Substitutions in a minibinder against an L,D-TPase catalytic domain-containing protein

The target is an L,D-TPase catalytic domain-containing protein from a Verrucomicrobiota bacterium.

Target sequence: MLAAGLGRTDYVRTLLQAGADRNRATGRYKMIALYFAAELGNWRASQILLGSGPPPDHLRIEISLASQHMALIRDGVPILNSTCSTGRDGYSTKRGYYVITDKDRYHWSTIYKVEMPYFMRLSCLDFGMHEGVVPNYPASHGCIRLPGETARKLFAEIPIGTVVAVQ

Starting binder, the first baseline: MTEEEKLALKILKITLFFLDDAAGNFAHAVKSGDPERTKKYREKLIQAIENVREDAEELARTLAQ

Predicted structure:
Amino acid sequence: MLAAGLGRTDYVRTLLQAGADRNRATGRYKMIALYFAAELGNWRASQILLGSGPPPDHLRIEISLASQHMALIRDGVPILNSTCSTGRDGYSTKRGYYVITDKDRYHWSTIYKVEMPYFMRLSCLDFGMHEGVVPNYPASHGCIRLPGETARKLFAEIPIGTVVAVQ
Amino acid sequence: MTEEEKLALKILKITLFFLDDAAGNFAHAVKSGDPERTKKYREKLIQAIENVREDAEELARTLAQ
Repeated sequence: MLAAGLGRTDYVRTLLQAGADRNRATGRYKMIALYFAAELGNWRASQILLGSGPPPDHLRIEISLASQHMALIRDGVPILNSTCSTGRDGYSTKRGYYVITDKDRYHWSTIYKVEMPYFMRLSCLDFGMHEGVVPNYPASHGCIRLPGETARKLFAEIPIGTVVAVQ
Repeated sequence: MTEEEKLALKILKITLFFLDDAAGNFAHAVKSGDPERTKKYREKLIQAIENVREDAEELARTLAQ
């Protein structure tokens, strides 16, 4: 439904204009705009807002909700495959195109009151990928849990702005 | 509510989340004894407080129209 997307796109435009009109480049407008870009699945807008990110044809992460599988794809070739665990019933991880907006080695989730090691935020508020228990079925409150070796490798090597496609 | 009012309220709710996030991570960083994370989240917390104040004022202006 493109009309609904255009309405949300208008939010992004409004926020960017407000920042420009006030001669502001504050983190507030950027973070809010990233939230709305993620809601629209607009990974290109997200990369522009961050000022970084490889084209998804060159490097992307794919998350399969059905198979609970993660693949790191470089130039069309899966170069890393891993299990993952996404949100369980009632907390389903939403399909969409996200980008990694920031990383925190020792993130504290204020919503869930737990540490999320190797946290890679996905342009939504407290949603991201991190190290956790991966039972090969959806078990989280919405975040994407990765085995420790996978989480550490992605955290160390994958740049800010990398597209994550949740399918 | 008007679309403008709905947007102003949603923006305030988003900046309230960022404030909560900064406050929780600041407290957790202090408790863990990690000075780099403590400095990072102190700065984020101070900025988040100011951002909430600005968005609350914008909401008030929108509702007064």

Every structure and binding verdict here comes from computation, not experiment.

How would you describe the impact of H28Q on predicted binding? Negligible, most likely, so the baseline stays. The binder's H28, in helix 1, rests against target W108 and E115, while glutamine retains only W108. The imidazole ring therefore seems dispensable.

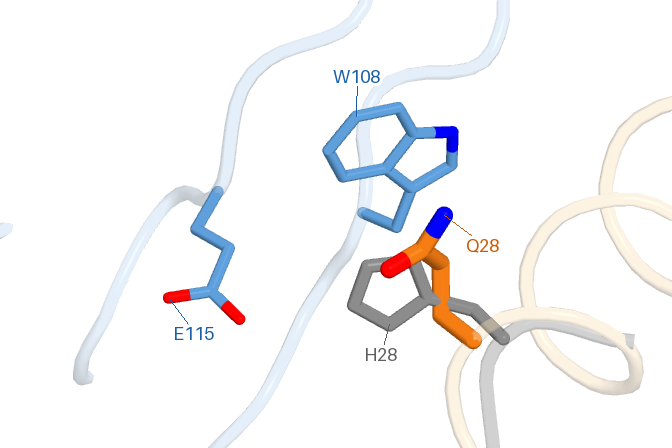
H28Q with target W108 and E115, showing the old side chain in gray, the new in orange and target residues in blue. In every panel, a dashed line is a polar contact in that particular model; only those that persist from model to model count as bonds in the text.

Is complex formation favoured or disfavoured by F17D with D55Y? Neither, by prediction, and the baseline stands. Aspartate gives up the phenylalanine's packing against target I111, L125 and D126, while tyrosine in helix 2 loses a salt bridge to target R28. The binder shifts its pose, but the contacts do not explain why these losses cost so little.

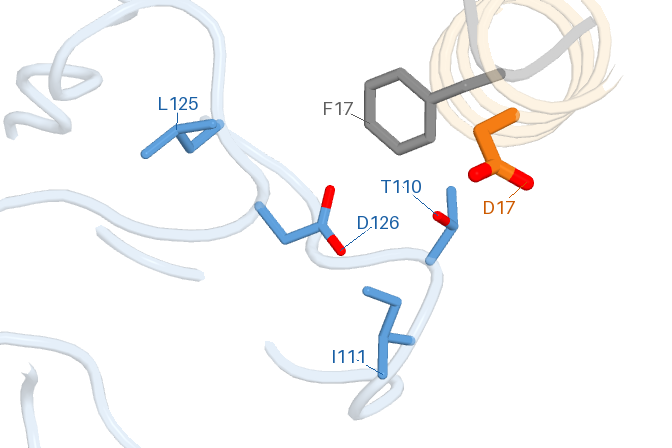
F17D with target T110, I111, L125 and D126.

How should the mutant with T15S, Y41H, E50R and D55S rank against the baseline? Level in predicted binding, so it is not adopted. Binder S15 loses contact with target I32, but H41 preserves a hydrogen bond to target D104, and S55 replaces a salt bridge to target R28 with a hydrogen bond. Position 50 has no lasting contact either way.

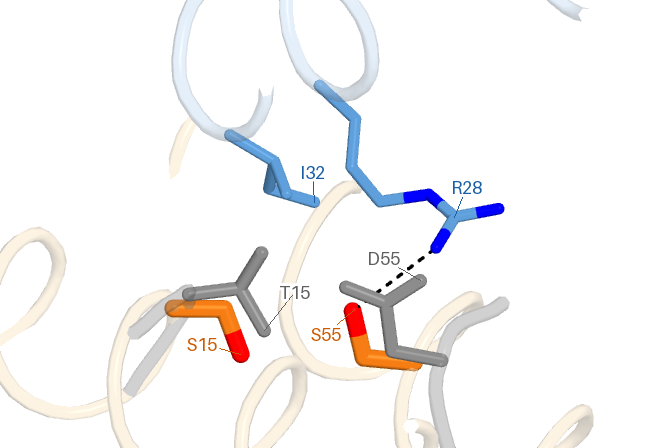
D55S and T15S with target R28 and I32.

What impact do I14V and N25A have on predicted binding? Negative, most likely, and both are dropped. In helix 1, binder I14 lies against target I32, Y35 and F36, while N25 contacts target W108 and hydrogen-bonds to its backbone. The mutant cannot be placed reliably. Shortening either side chain could remove useful support.

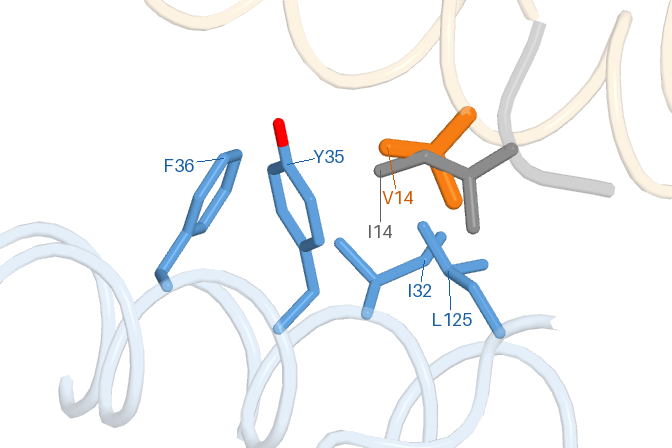
I14V with target I32, Y35, F36 and L125.

Does D21E favour or disfavour the complex? It is predicted to favour it, and becomes the baseline. Midway along helix 1, glutamate keeps the salt bridge to target R121 and adds packing against target H107, though it remains near the target's like-charged D126. Its extra methylene probably offers a better reach into this site.

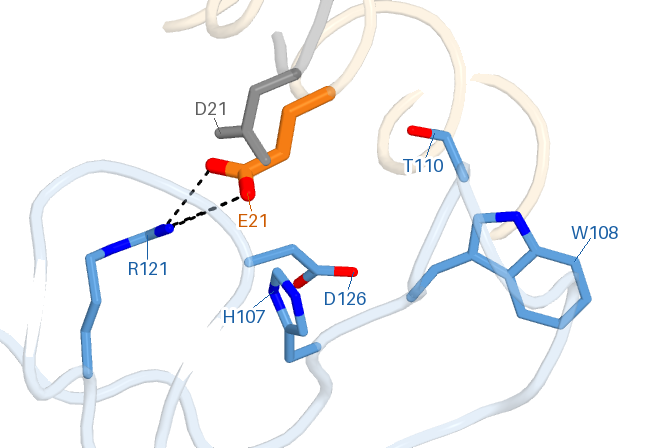
D21E with target H107, W108, T110, R121 and D126.

Where does E21M with Y41E rank in predicted binding? Below the baseline, which stays. Methionine only grazes target T110 and R121, losing the salt bridge, and binder position 41 loses its hydrogen bond to target D104. The pose moves, and binder N25 lets go of target W108. The missing charge at 21 is a plausible cause, though not isolated.

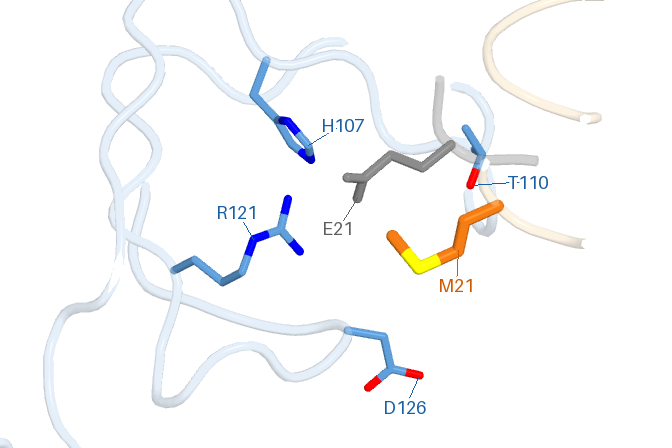
E21M with target H107, T110, R121 and D126.

How would you describe the effect of G24P and R61N on modelled binding? Negative, most likely, so neither is kept. Proline adds packing against target W108 and T110, and asparagine removes a positive charge near target R22. Both look helpful, but proline lacks the backbone NH that a helix relies on and may strain helix 1.

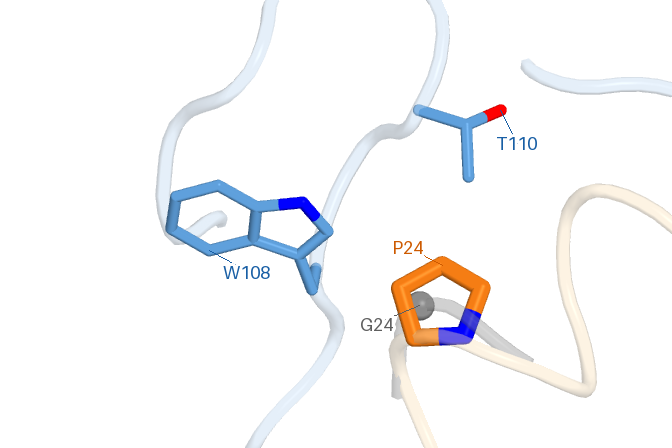
G24P with target W108 and T110.

Is complex formation favoured or disfavoured by E21V with E57D? Strongly disfavoured, by prediction, and the baseline holds. No dependable pose emerges. Since binder E57 has no regular target partner, suspicion falls on valine, which cannot pair with target R121 and suits a helix less well than glutamate.

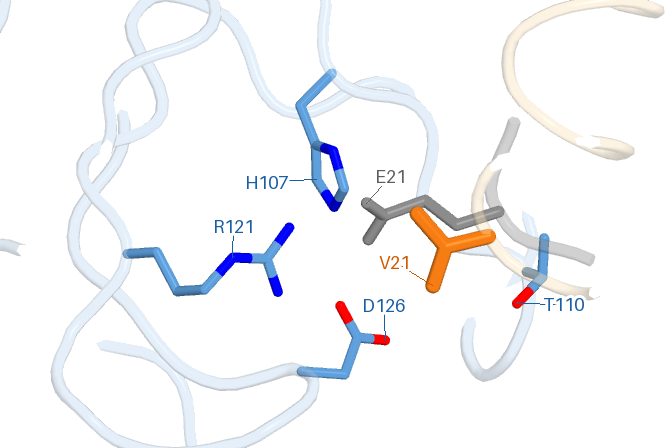
E21V with target H107, T110, R121 and D126.

How should the mutant with E21Y, G24I, R37H and E58W be ranked? Far below the baseline in predicted binding, so it is discarded. Its placement is uncertain. It removes the binder's E21 and R37, which form salt bridges with target R121 and E115, and adds bulk at 24, close to target W108. Binder E58 has no stable contact to lose. Lost charge pairs and crowding may both contribute.

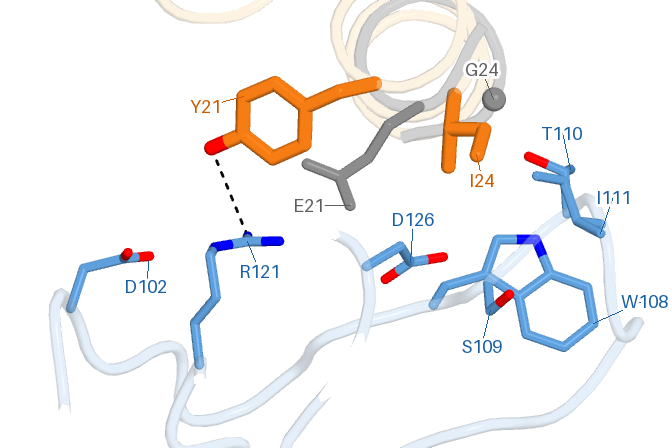
E21Y and G24I with target residues including W108, T110, R121 and D126.

What is the expected impact of K10Y and E58N on binding? Negligible, most likely, leaving the baseline unchanged. Binder K10 touches target Y35 and F36 and pairs with E39, whereas tyrosine meets target M1 and F36. Binder N58 merely brushes target Y29. The exchange appears roughly even.

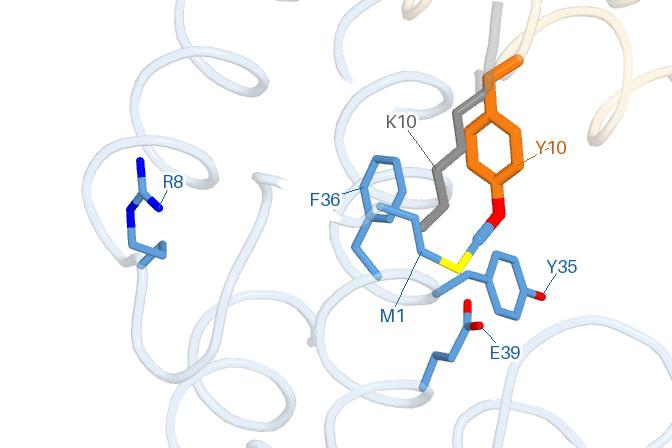
K10Y with target M1, R8, Y35, F36 and E39.

Do H28L and E57S favour or disfavour the complex? They are predicted to disfavour it and are set aside. Leucine contacts target E115 in place of W108, and binder N25 also loses its packing against that tryptophan. Position 57 remains without a lasting contact, so poorer coverage of W108 is the likelier cause.

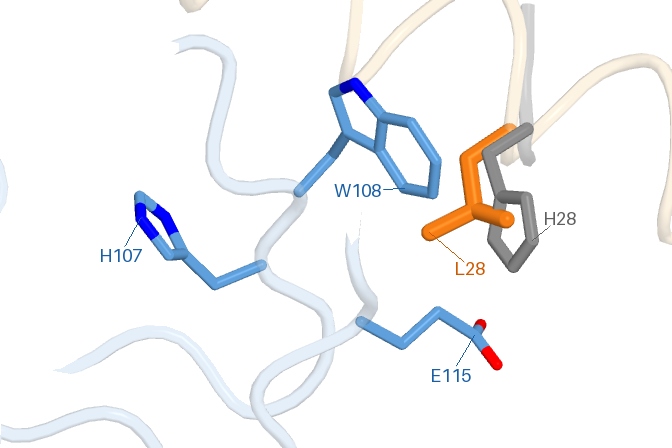
H28L with target H107, W108 and E115.

Where does K6Y with I11G rank in predicted binding? Above the baseline, which it replaces. Early in helix 1, tyrosine reaches target F36, where lysine had no steady partner. Glycine surrenders most of the contact with target I32, while binder I14 and F18 gain packing against target M31. The new ring may help, or reduced bulk may let the helix settle; the two effects are not separated.

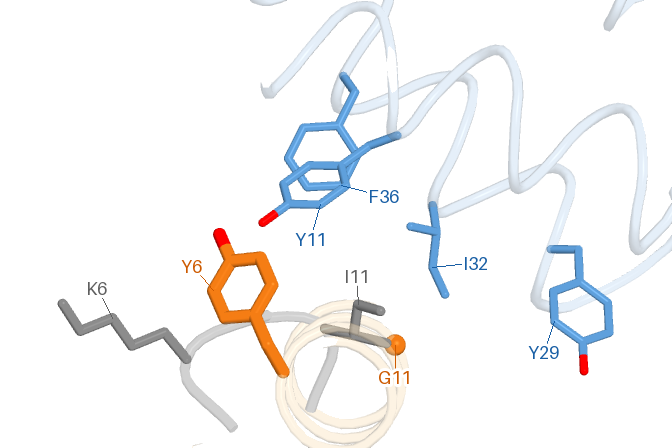
K6Y and I11G with target Y11, Y29, I32 and F36.

How would you describe the impact of L7V and E58D on computed binding? Negligible, most likely, and the baseline stays. Leucine and valine both only skim the target's hydrophobic surface around L15 and I32. Aspartate loses packing against target R28 but keeps the salt bridge, so little changes.

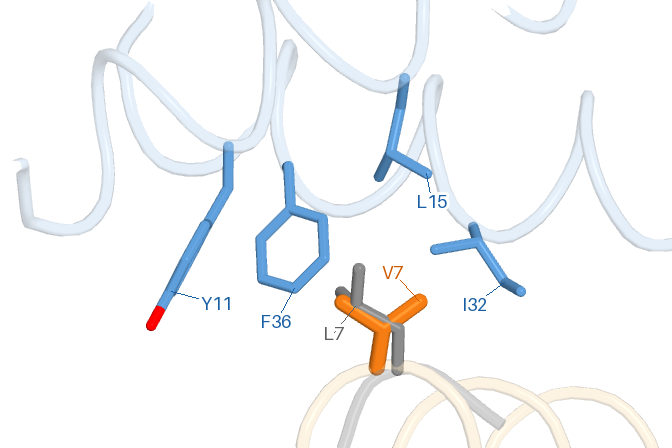
L7V with target Y11, L15, I32 and F36.

Is complex formation favoured or disfavoured by L7V, H28R, S32I and D55S together? Favoured, by prediction, and all four enter the baseline. The binder's new R28 stays against target W108 and turns a hydrogen bond with target E115 into a salt bridge. Binder V7 contacts target Y11, binder I32 grazes E115, and binder S55 hydrogen-bonds to the target's own R28. Arginine suits an aromatic ring beside an acid, but cannot be given sole credit.

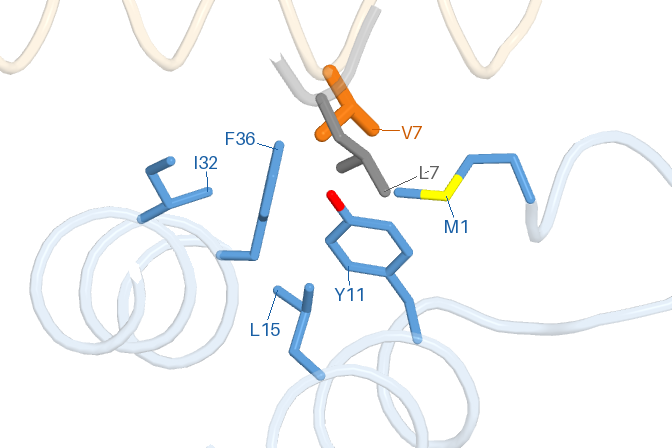
L7V with target M1, Y11, L15, I32 and F36.

How should Y41L with N51Y be ranked? Above the baseline in predicted binding, and both are carried forward. In helix 2, binder N51 touches only target R28, whereas tyrosine spreads across target G27, R28 and M31. Leucine forfeits the hydrogen bond to target D104, but binder R37 now pairs with that acid and bonds to the backbone of target Y106. Broader packing and this rearrangement could both help.

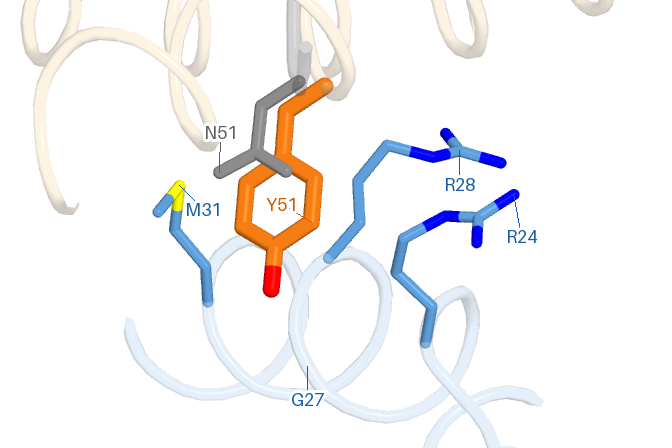
N51Y with target R24, G27, R28 and M31.

What impact do F18H and Y51D have on predicted binding? Negative, most likely, so the baseline stands. Histidine keeps target M31 but loses R121 and L125, and aspartate keeps target R28 but loses G27 and M31. Smaller, more polar side chains seem to cover these surfaces less well.

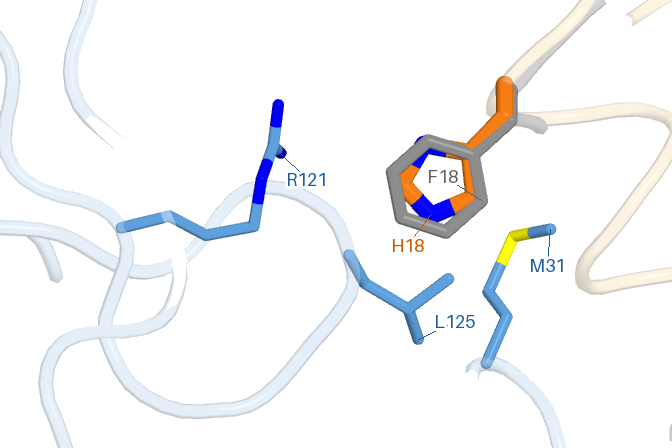
F18H with target M31, R121 and L125.

Do Y6K, G11I, R28H and Y51N favour or disfavour the complex? They are predicted to disfavour it strongly and are rejected. All four restore starting residues. Binder position 6 loses target R8 and F36, position 28 trades its salt bridge with target E115 for a hydrogen bond, and position 51 loses target G27 and M31. Renewed packing of binder I11 against target I32 apparently cannot compensate.

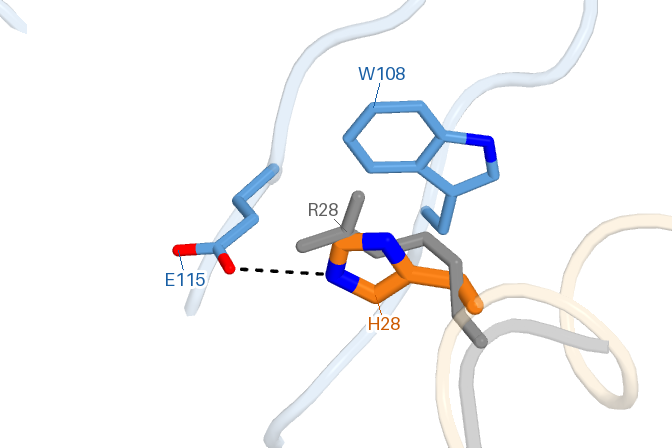
R28H with target W108 and E115.

Where does F18L with E21S rank in predicted binding? Below the baseline, so neither is kept. Leucine retains target M31 but misses R121 and L125, and serine loses the R121 salt bridge and only brushes target H107 and T110. Both withdraw from the same arginine, which may explain the decline.

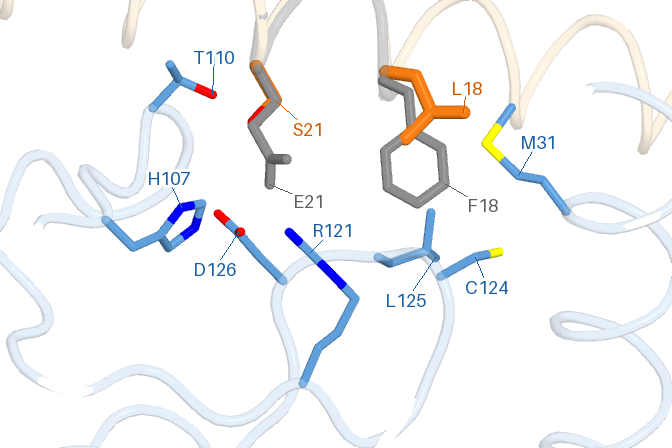
F18L and E21S with target residues including M31, H107, R121 and L125.

The best design overall carries K6Y, L7V, I11G, D21E, H28R, S32I, Y41L, N51Y and D55S. It ranks far above the start in predicted binding, and its interface is modelled with confidence.

Final sequence: MTEEEYVALKGLKITLFFLDEAAGNFARAVKIGDPERTKKLREKLIQAIEYVRESAEELARTLAQ

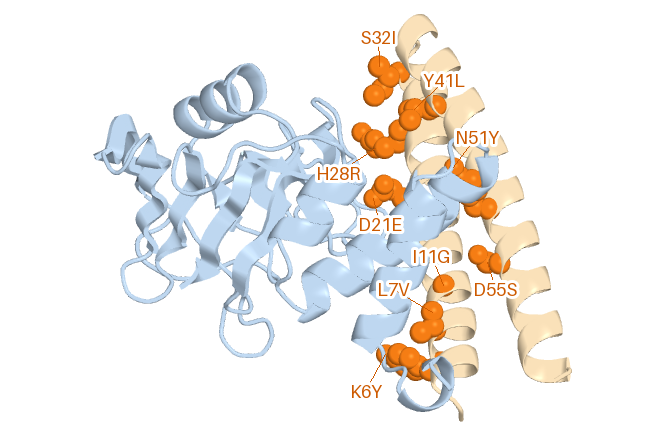
The whole final complex, with the target in pale blue, the binder in pale orange and side chains that differ from the start as orange spheres.

The predictions favour glutamate at binder position 21, reaching target R121 and H107, and this is the only gain isolated by a single substitution. They also favour broad packing, with binder I14 and F18 against target M31 and L125, binder Y6 against target R8 and F36, and binder Y51 across target G27, R28 and M31. Small residues fit at binder positions 7 and 11.

Around target W108, the preferred binder offers N25 for a backbone hydrogen bond and an arginine at 28 that also pairs with target E115. From helix 2, binder R37 meets target D104, while binder E54, S55 and E58 give target R28 acidic and hydrogen-bonding partners.

The predictions argue against uncharged residues at binder position 21, proline or added bulk at 24, leucine at 28, and smaller side chains at 14, 18, 25 and 51, although each warning rests on mutants with several substitutions.